Designing a minibinder against the mitochondrial protease ATP23

The target is the mitochondrial inner membrane protease ATP23 from Ascomycota: MSTPQTPSAPIRGPEFWRRTFCYVTGLGLSPEDRAAYEADNELRKEQDECRRCEKNRDYLLRYSPIVRFMLKSVQRVGGDLSAENIKCLPCDGALRTGGFSPQYGIMLCQNRLDRGRMEDTLAHEMVHAYDHLRFNVNWDDLKHHACSEIRASSLSGECRWTREAFTRGVWDFTQQHQACVRRRATISVSLHPKCKDDAEAAKIVDMVFDSCFADTRPFSDIYR

The starting binder is: MEDYTVTYHLPGFDLERHLKARNDEVIIRKAKFFLKPLGALSVDVLYETDKEVRFYRFTPKDV

Backbone model:
């Protein structure tokens, strides 16, 4: 196979604008030059997204009431969440905005989150951290997984009335919240390696929904 | 455009990405960038075809 090639340097200043003009107009760029320009631009985009994600994370850890409440709640059950274990990365695949790993911490999808969506995602993943520490969740058990997803979707703000109404156009207030929680939990369970299909995911979610939805720890019932 | 496997060795698990890049130097630069943001112990960059294998490993010291 070919020898390694020296990567092109990031394009800035006059050369950046010349290449951008050529790229936009289609003039003067060979296929190879266009590929190099696009690769450099993609690298720069990912770096900028990471830095922006870290800035927004730090803001939320410092100033978001729900995020600060969850930090304290996780601390009370023996956890320690901070910028050291809440990390930004580019995410592949549809519909995923973050994740939680007991061994690593929280992952935030830098390419899919503005600050408001990051707040919801962060609170969601913090509920998973809380559940892991408080209830010793077995993440390979579909019922345990479903229960934590029901709780995280319900408690995080992802399914609050105003967000659901504006993003999905659903205006039945009582049904909006629970329907959103069921939908999100079913999707998450359906992606689990041990889940056979969407029907099994829905069945598992229905089995545990009432008990898990009613469990608002660490929040009080007033919060909803 | 070449296909690479980029594996970050994190505390407790590995994060594997399948990425396209023009050449080794471009993918190496991208791989090194995420070492510190992810808190990774190291990163592997693998280029593998039926005829050729190229492998690189970097640690935070290399950034």
């Amino acid at each position: 196979m070919s020898t390694p090639q020296t990567p092109s340097a990031p394009i800035r200043g006059p050369e950046f604008w010349r290449r951008t003009f050529c790229y936009v107009t289609g003039l003067g760029l060979s296929p190879e030059d266009r590929a190099a320009y696009e690769a450099d631009n993609e690298l720069r985009k990912e770096q900028d997204e990471c830095r922006r994600c870290e800035k927004n994370r730090d803001y939320l850890l410092r100033y978001s009431p729900i995020v600060r409440f969850m930090l304290k709640s996780v601390q009370r059950v023996g956890g320690d969440l901070s910028a050291e274990n809440i990390k930004c990365l580019p995410c592949d695949g549809a519909l995923r905005t973050g994740g939680f790993s007991p061994q690593y911490g929280i992952m935030l999808c830098q390419n899919r989150l503005d600050r408001g969506r990051m707040e919801d995602t962060l609170a969601h993943e913090m509920v998973h951290a809380y559940d892991h520490l408080r209830f010793n969740v077995n993440w390979d058990d579909l019922k345990h997984h479903a229960c934590s997803e029901i709780r995280a979707s319900s408690l995080s703000g992802e399914c609050r009335w105003t967000r659901e109404a504006f993003t999905r156009g659903v205006w039945d207030f009582t049904q909006q919240h629970q329907a959103c929680v069921r939908r999100r939990a079913t999707i998450s369970v359906s992606l689990h390696p041990k889940c056979k299909d969407d029907a099994e995911a829905a069945k598992i979610v229905d089995m545990v929904f009432d008990s898990c939805f009613a469990d608002t720890r660490p929040f009080s019932d007033i919060y909803r | 455009m070449e296909d690479y496997t980029v594996t970050y060795h994190l505390p407790g698990f590995d994060l594997e990405r399948h990425l396209k890049a023009r050449n080794d130097e471009v993918i190496i630069r991208k791989a090194k960038f995420f070492l510190k943001p992810l808190g990774a112990l190291s990163v592997d960059v693998l280029y593998e075809t039926d005829k050729e294998v190229r492998f690189y490993r970097f640690t935070p010291k290399d950034v």

Every structure and binding outcome here is a computational prediction, not a measurement.

Does binding survive Pro11Ser + Arg54Phe in the binder intact? No, it is predicted to weaken, and no reliable pose emerges. Loop residue Pro11 only grazes the target's Gln103 and Tyr104, and the binder's strand residue Arg54 has no lasting contact. Serine may loosen the loop, but the contacts explain little.

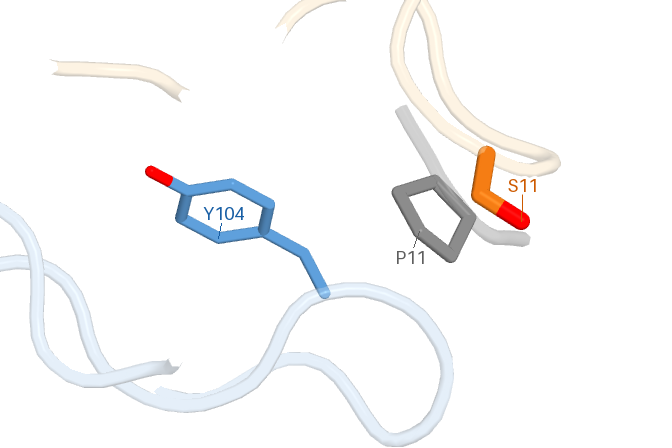
Pro11Ser near the target's Tyr104, with old side chains gray, new ones orange and target residues blue. Only one of the repeated predictions is pictured each time, with dashes for its possible hydrogen bonds; the text goes by what most predictions agree on, which may be fewer bonds.

If we make Leu10Tyr + Arg17His, do we lose affinity? Yes, predicted affinity falls, leaving the pose uncertain. In the starting binder's strands, Leu10 rests against the target's Tyr104, while Arg17 forms salt bridges with its Glu46 and Asp92. Histidine, shorter and mostly neutral, probably cannot replace those bridges, though the bulkier tyrosine may also matter.

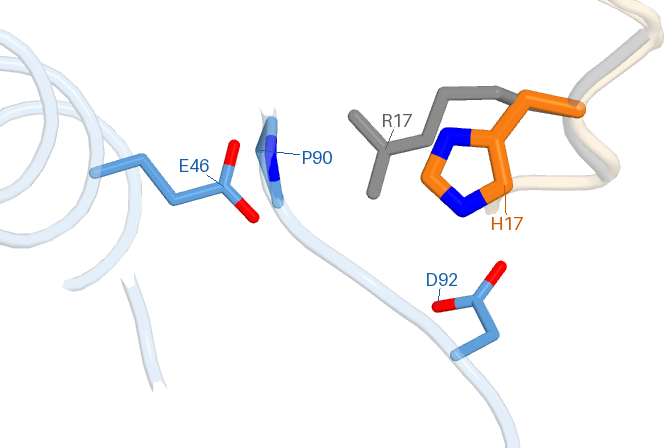
Arg17His, overlaid on the earlier pose, with the target's Glu46, Pro90 and Asp92.

Compared with the best design so far, does Pro11Ile + Gly39Arg improve binding? No, predicted binding declines, with no dependable placement. Neither binder loop residue contributes much contact. Proline and glycine both shape turns, so the cost may lie in the backbone. We keep the starting design.

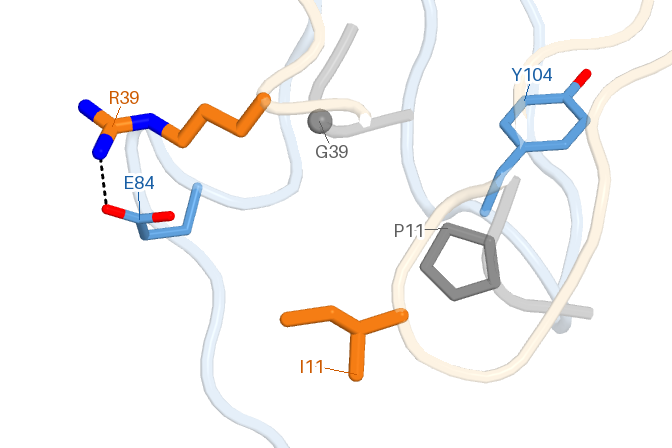
Gly39Arg and Pro11Ile with the target's Glu84 and Tyr104.

Does binding survive Glu2Phe + Phe13Thr + Asn23Leu + Pro37Arg intact? Yes, and it is predicted to improve greatly. In the binder's helix, Pro37 only leans on the target's Cys50. Arg37 keeps that contact, adds a salt bridge to the target's Glu54 and gains a backbone hydrogen bond with its Lys87, despite the like-charged Arg51 nearby. Binder position 13 trades the target's Tyr104 and Met107 for Gln103, while positions 2 and 23 make no lasting contact. The new salt bridge is a plausible cause, but the pose also shifts and no replacement is isolated. All four carry forward.

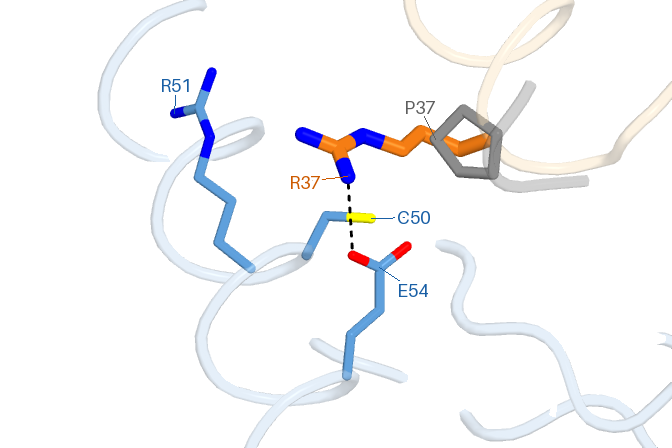
Pro37Arg with the target's Cys50, Arg51 and Glu54.

If we make Leu19Val + Ile28Gln + Lys30Trp + Phe33Arg, do we lose affinity? Yes, predicted affinity falls sharply, and no trustworthy pose remains. Binder residues Leu19 and Ile28 have no stable contacts, but in the helix Lys30 pairs with the target's Glu46 and Phe33 covers its Gln47 and Cys50. Tryptophan cannot form that salt bridge, and arginine puts a charge near the target's Arg51; either could hurt.

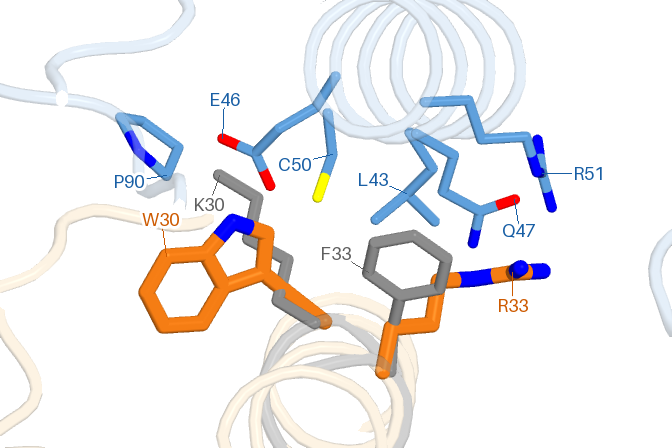
Phe33Arg and Lys30Trp, overlaid on the earlier pose, with the target's Leu43, Glu46, Gln47, Cys50 and Arg51.

Does Val26Gln + Phe34Arg bind better than the best design so far? No, predicted binding declines steeply, without a credible pose. The binder's Val26 merely brushes the target's Ala39, whereas Phe34, in the same helix, nestles among its Glu46, Cys50, Leu89, Pro90 and Gln110. Burying a charge in this partly nonpolar site seems the likelier problem.

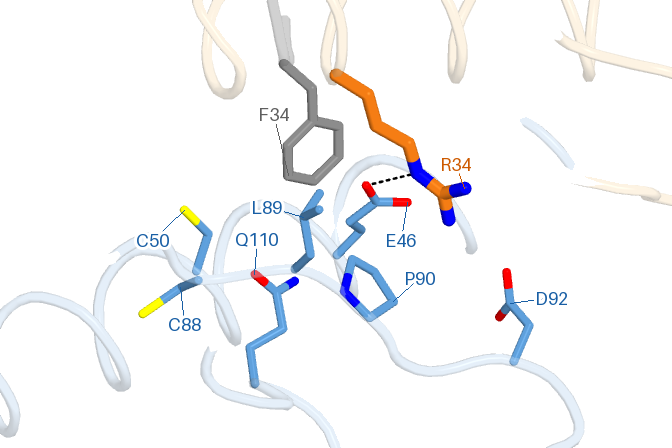
Phe34Arg with the target's Glu46, Cys50, Leu89, Pro90 and Gln110.

Does binding survive Phe2Leu + Lys30His intact? Yes, and the modelled improvement is large. Binder position 2 stays out of contact. His30 gives up lysine's salt bridge but still lies against the target's Leu43 and hydrogen-bonds to its Glu46 and Gln47. A compact polar ring appears to suit this mixed surface. The pose also shifts, bringing the binder's Met1 onto the target's Ala35, Ala36 and Ala39, so histidine cannot take sole credit. Both replacements carry forward.

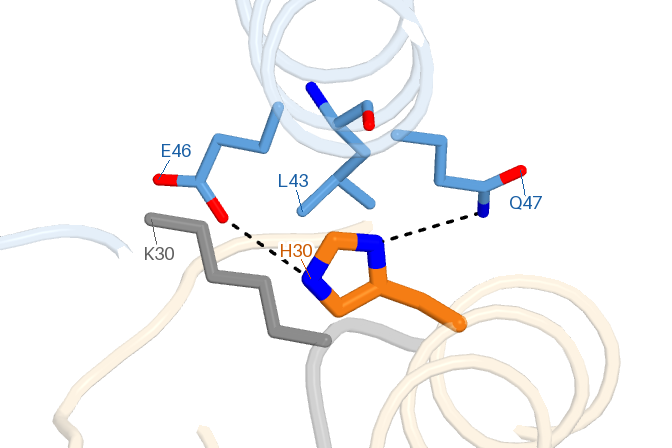
Lys30His with the target's Leu43, Glu46 and Gln47.

If we make Leu10Lys + Arg22Gln + Val26Ile + Phe34Tyr, do we lose affinity? Yes, the predicted loss is large. Binder Lys10 still meets the target's Tyr104, and Ile26 settles against its Asp40, but Gln22, in a loop, loses arginine's salt bridge to Asp40. Binder Tyr34 hydrogen-bonds to the target's Glu46 and Gln110 yet leaves Cys50 as the pose shifts. New hydrogen bonds may not repay lost packing and charge pairing.

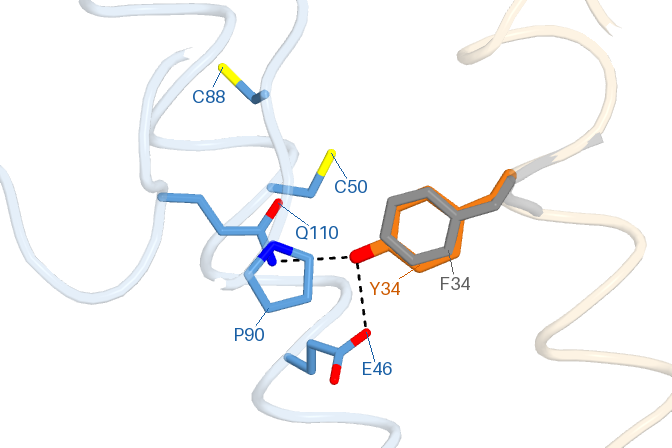
Phe34Tyr, with the old binder overlaid on the new pose, beside the target's Glu46, Cys50, Pro90 and Gln110.

Against the best design so far, does Arg22Gly + Arg37Met + Leu38Val + Gly39Asn improve binding? No, predicted binding drops far, and placement becomes unreliable. The binder loses the arginines that pair with the target's Asp40 and Glu54. At the end of the binder's helix, valine may also fall short of the target's Leu89, which Leu38 reaches, and the adjoining loop loses its glycine. These effects cannot be separated.

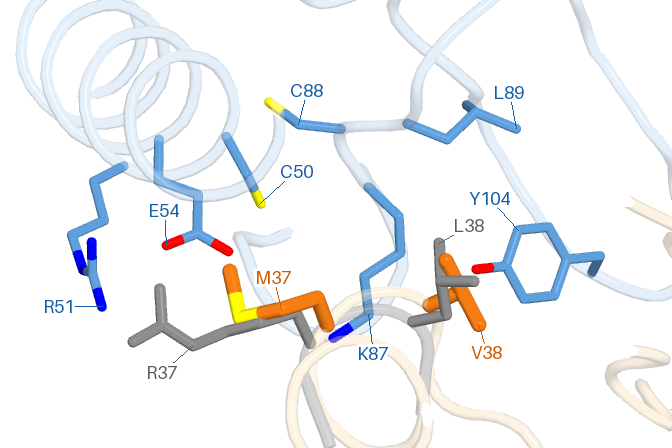
Arg37Met and Leu38Val, overlaid on the earlier pose, with the target's Cys50, Glu54, Leu89 and Tyr104.

Does binding survive Met1Val + Phe33Met intact? Yes, it is predicted to stay about level. Binder Val1 keeps the target's Ala35 and Ala36 but misses Ala39, and Met33 keeps its Gln47 but leaves Cys50 and Arg51. Gains elsewhere, such as binder Leu19 meeting the target's Leu43, may compensate. The best design so far stays unchanged.

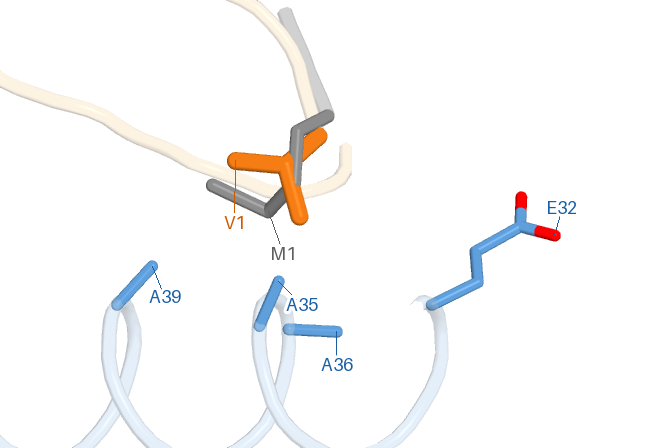
Met1Val with the target's Glu32, Ala35, Ala36 and Ala39.

If we make Arg22Ile + His30Ile + Phe33Ile + Arg37Lys, do we lose affinity? Yes, computed affinity falls heavily, with no convincing pose. Isoleucine can supply neither Arg22's salt bridge to the target's Asp40 nor His30's hydrogen bonds, and it offers less surface than Phe33. Binder Lys37 at least keeps its charge, making the isoleucines the stronger suspects.

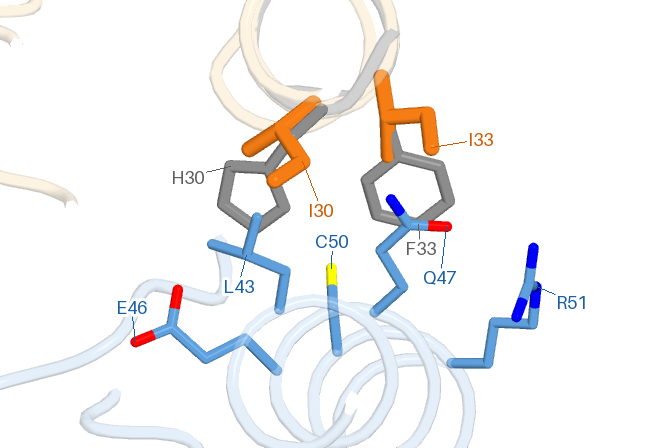
His30Ile and Phe33Ile, overlaid on the earlier pose, with the target's Leu43, Glu46, Gln47, Cys50 and Arg51.

Does Arg37Lys + Val53Thr improve on the best design so far? No, predicted binding is on a par. Like arginine, binder Lys37 lies along the target's Cys50 and forms a salt bridge with its Glu54, while strand position 53 stays out of contact. Either long, positive side chain seems adequate, which suggests lysine was not the previous round's problem. Neither replacement is kept.

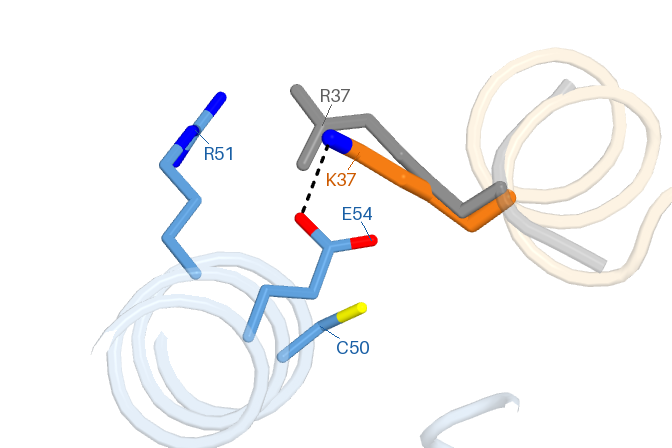
Arg37Lys with the target's Cys50, Arg51 and Glu54.

Does binding survive Met1Val + Leu15Arg + Phe33Gly + Phe34Met intact? No, it is predicted to weaken severely, leaving the pose unresolved. Val1 was tolerated earlier, so suspicion falls on the others. The binder's helix loses both rings that flank the target's Cys50, glycine may destabilize that helix, and a charge replaces strand residue Leu15 against the target's nonpolar Leu89.

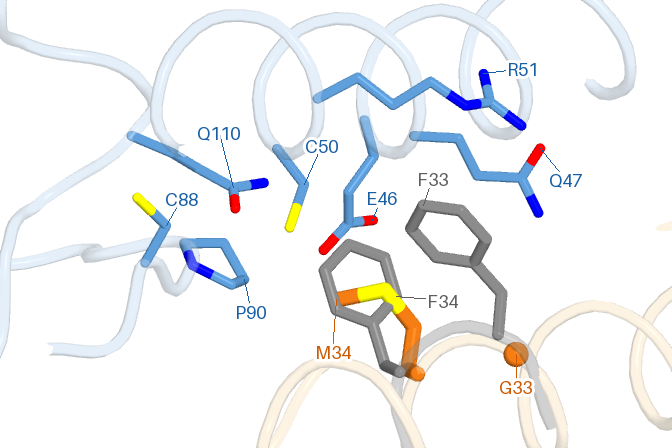
Phe34Met and Phe33Gly with the target's Glu46, Gln47, Cys50, Arg51 and Pro90.

If we make Asp3Lys + Thr13Phe, do we lose affinity? No, we are predicted to gain it. Binder Thr13 has no lasting contact by now, whereas the restored phenylalanine reaches from its strand to the target's Tyr104 and Met107, natural partners for an aromatic ring. Position 3 remains out of contact, so the ring is the likelier contributor, and its earlier removal may have been a cost masked by other changes. Both replacements carry forward.

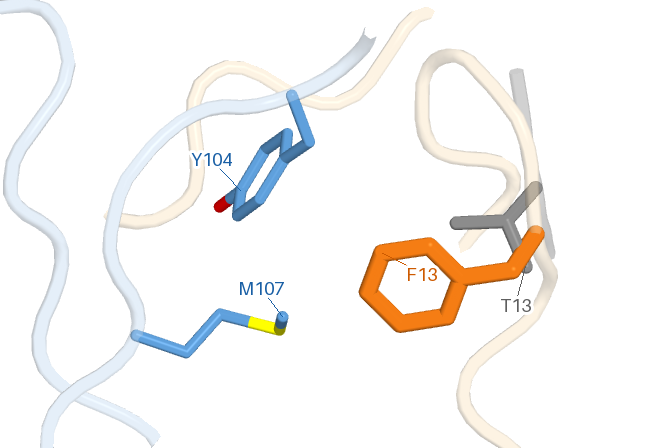
Thr13Phe with the target's Tyr104 and Met107.

Compared with the best design so far, does Arg22Thr + Arg37Tyr improve binding? No, predicted binding declines sharply, and no reliable pose is found. Neither neutral side chain can maintain the binder's salt bridges to the target's Asp40 and Glu54. Every round that removes Arg22 fares badly, though none changes it alone.

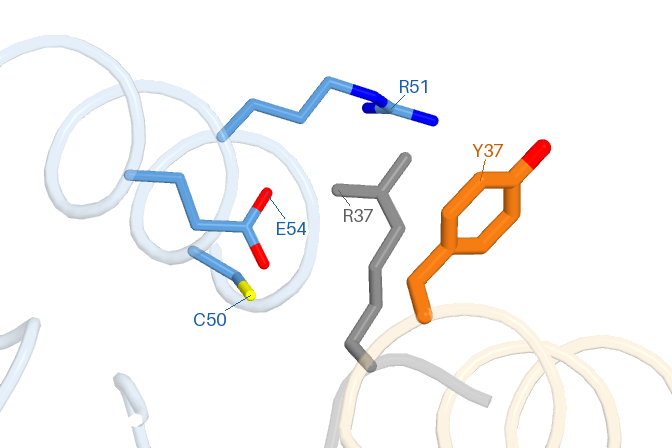
Arg37Tyr, overlaid on the earlier pose, with the target's Cys50, Arg51 and Glu54.

Does binding survive Leu10Arg + Arg17Asn intact? No, it is predicted to weaken greatly, with placement in doubt. Asparagine lacks the reach and charge with which binder Arg17 engages the target's Glu46 and Asp92, and arginine may suit its Tyr104 less well than Leu10 does. These binder positions again change together, so neither can be singled out.

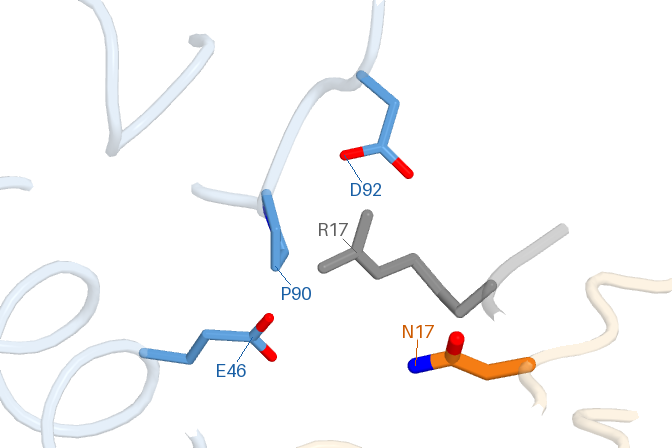
Arg17Asn with the target's Glu46, Pro90 and Asp92.

If we make Leu15Met + Val26Ile, do we lose affinity? No, predicted affinity is roughly kept. Binder Met15 holds the target's Leu89 and adds its Pro90, while Ile26, like valine, only skims its Asp40 and Leu43. These conservative nonpolar replacements bring no clear benefit and are not kept.

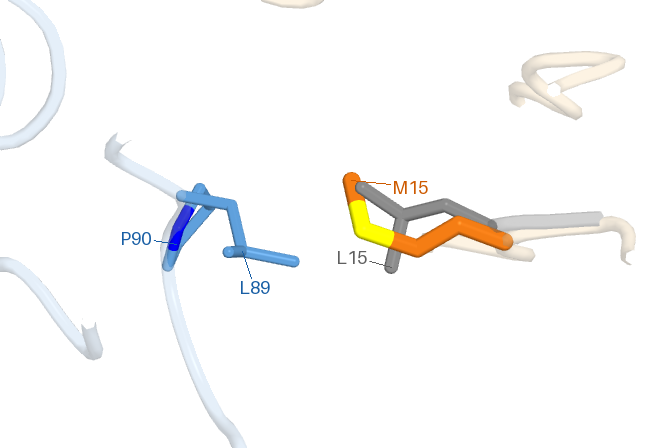
Leu15Met with the target's Leu89 and Pro90.

The best design overall, predicted to bind far better than the start and with a confident interface, carries Glu2Leu + Asp3Lys + Asn23Leu + Lys30His + Pro37Arg, with Phe13 restored: MLKYTVTYHLPGFDLERHLKARLDEVIIRHAKFFLKRLGALSVDVLYETDKEVRFYRFTPKDV

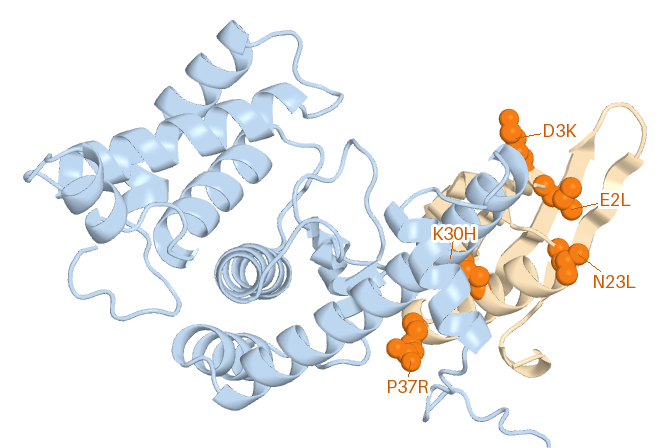
The final complex, with the target pale blue, the binder pale orange and side chains that differ from the start as orange spheres.

The predictions favor a binder helix that mixes rings with polar partners. Histidine at binder position 30 suits the target's Leu43, Glu46 and Gln47. Phenylalanines at 33 and 34 cover the region around its Cys50, with methionine tolerated at 33. Position 37 wants arginine or lysine facing the target's Glu54.

Around that helix, the predictions favor nonpolar binder residues on the target's nonpolar patches: Leu10 and Phe13 at Tyr104 and Met107, Leu38 and leucine or methionine at 15 against Leu89, and methionine or valine at 1 beside Ala35 and Ala36. They also favor keeping binder Arg17 for the target's Glu46 and Asp92, and Arg22 for its Asp40.

The changes to avoid, all inferred from combined replacements, are neutralizing binder positions 17, 22 or 37, placing charges at 10, 15, 33 or 34, adding a hydroxyl to Phe34, and disturbing the loop residues Pro11 and Gly39.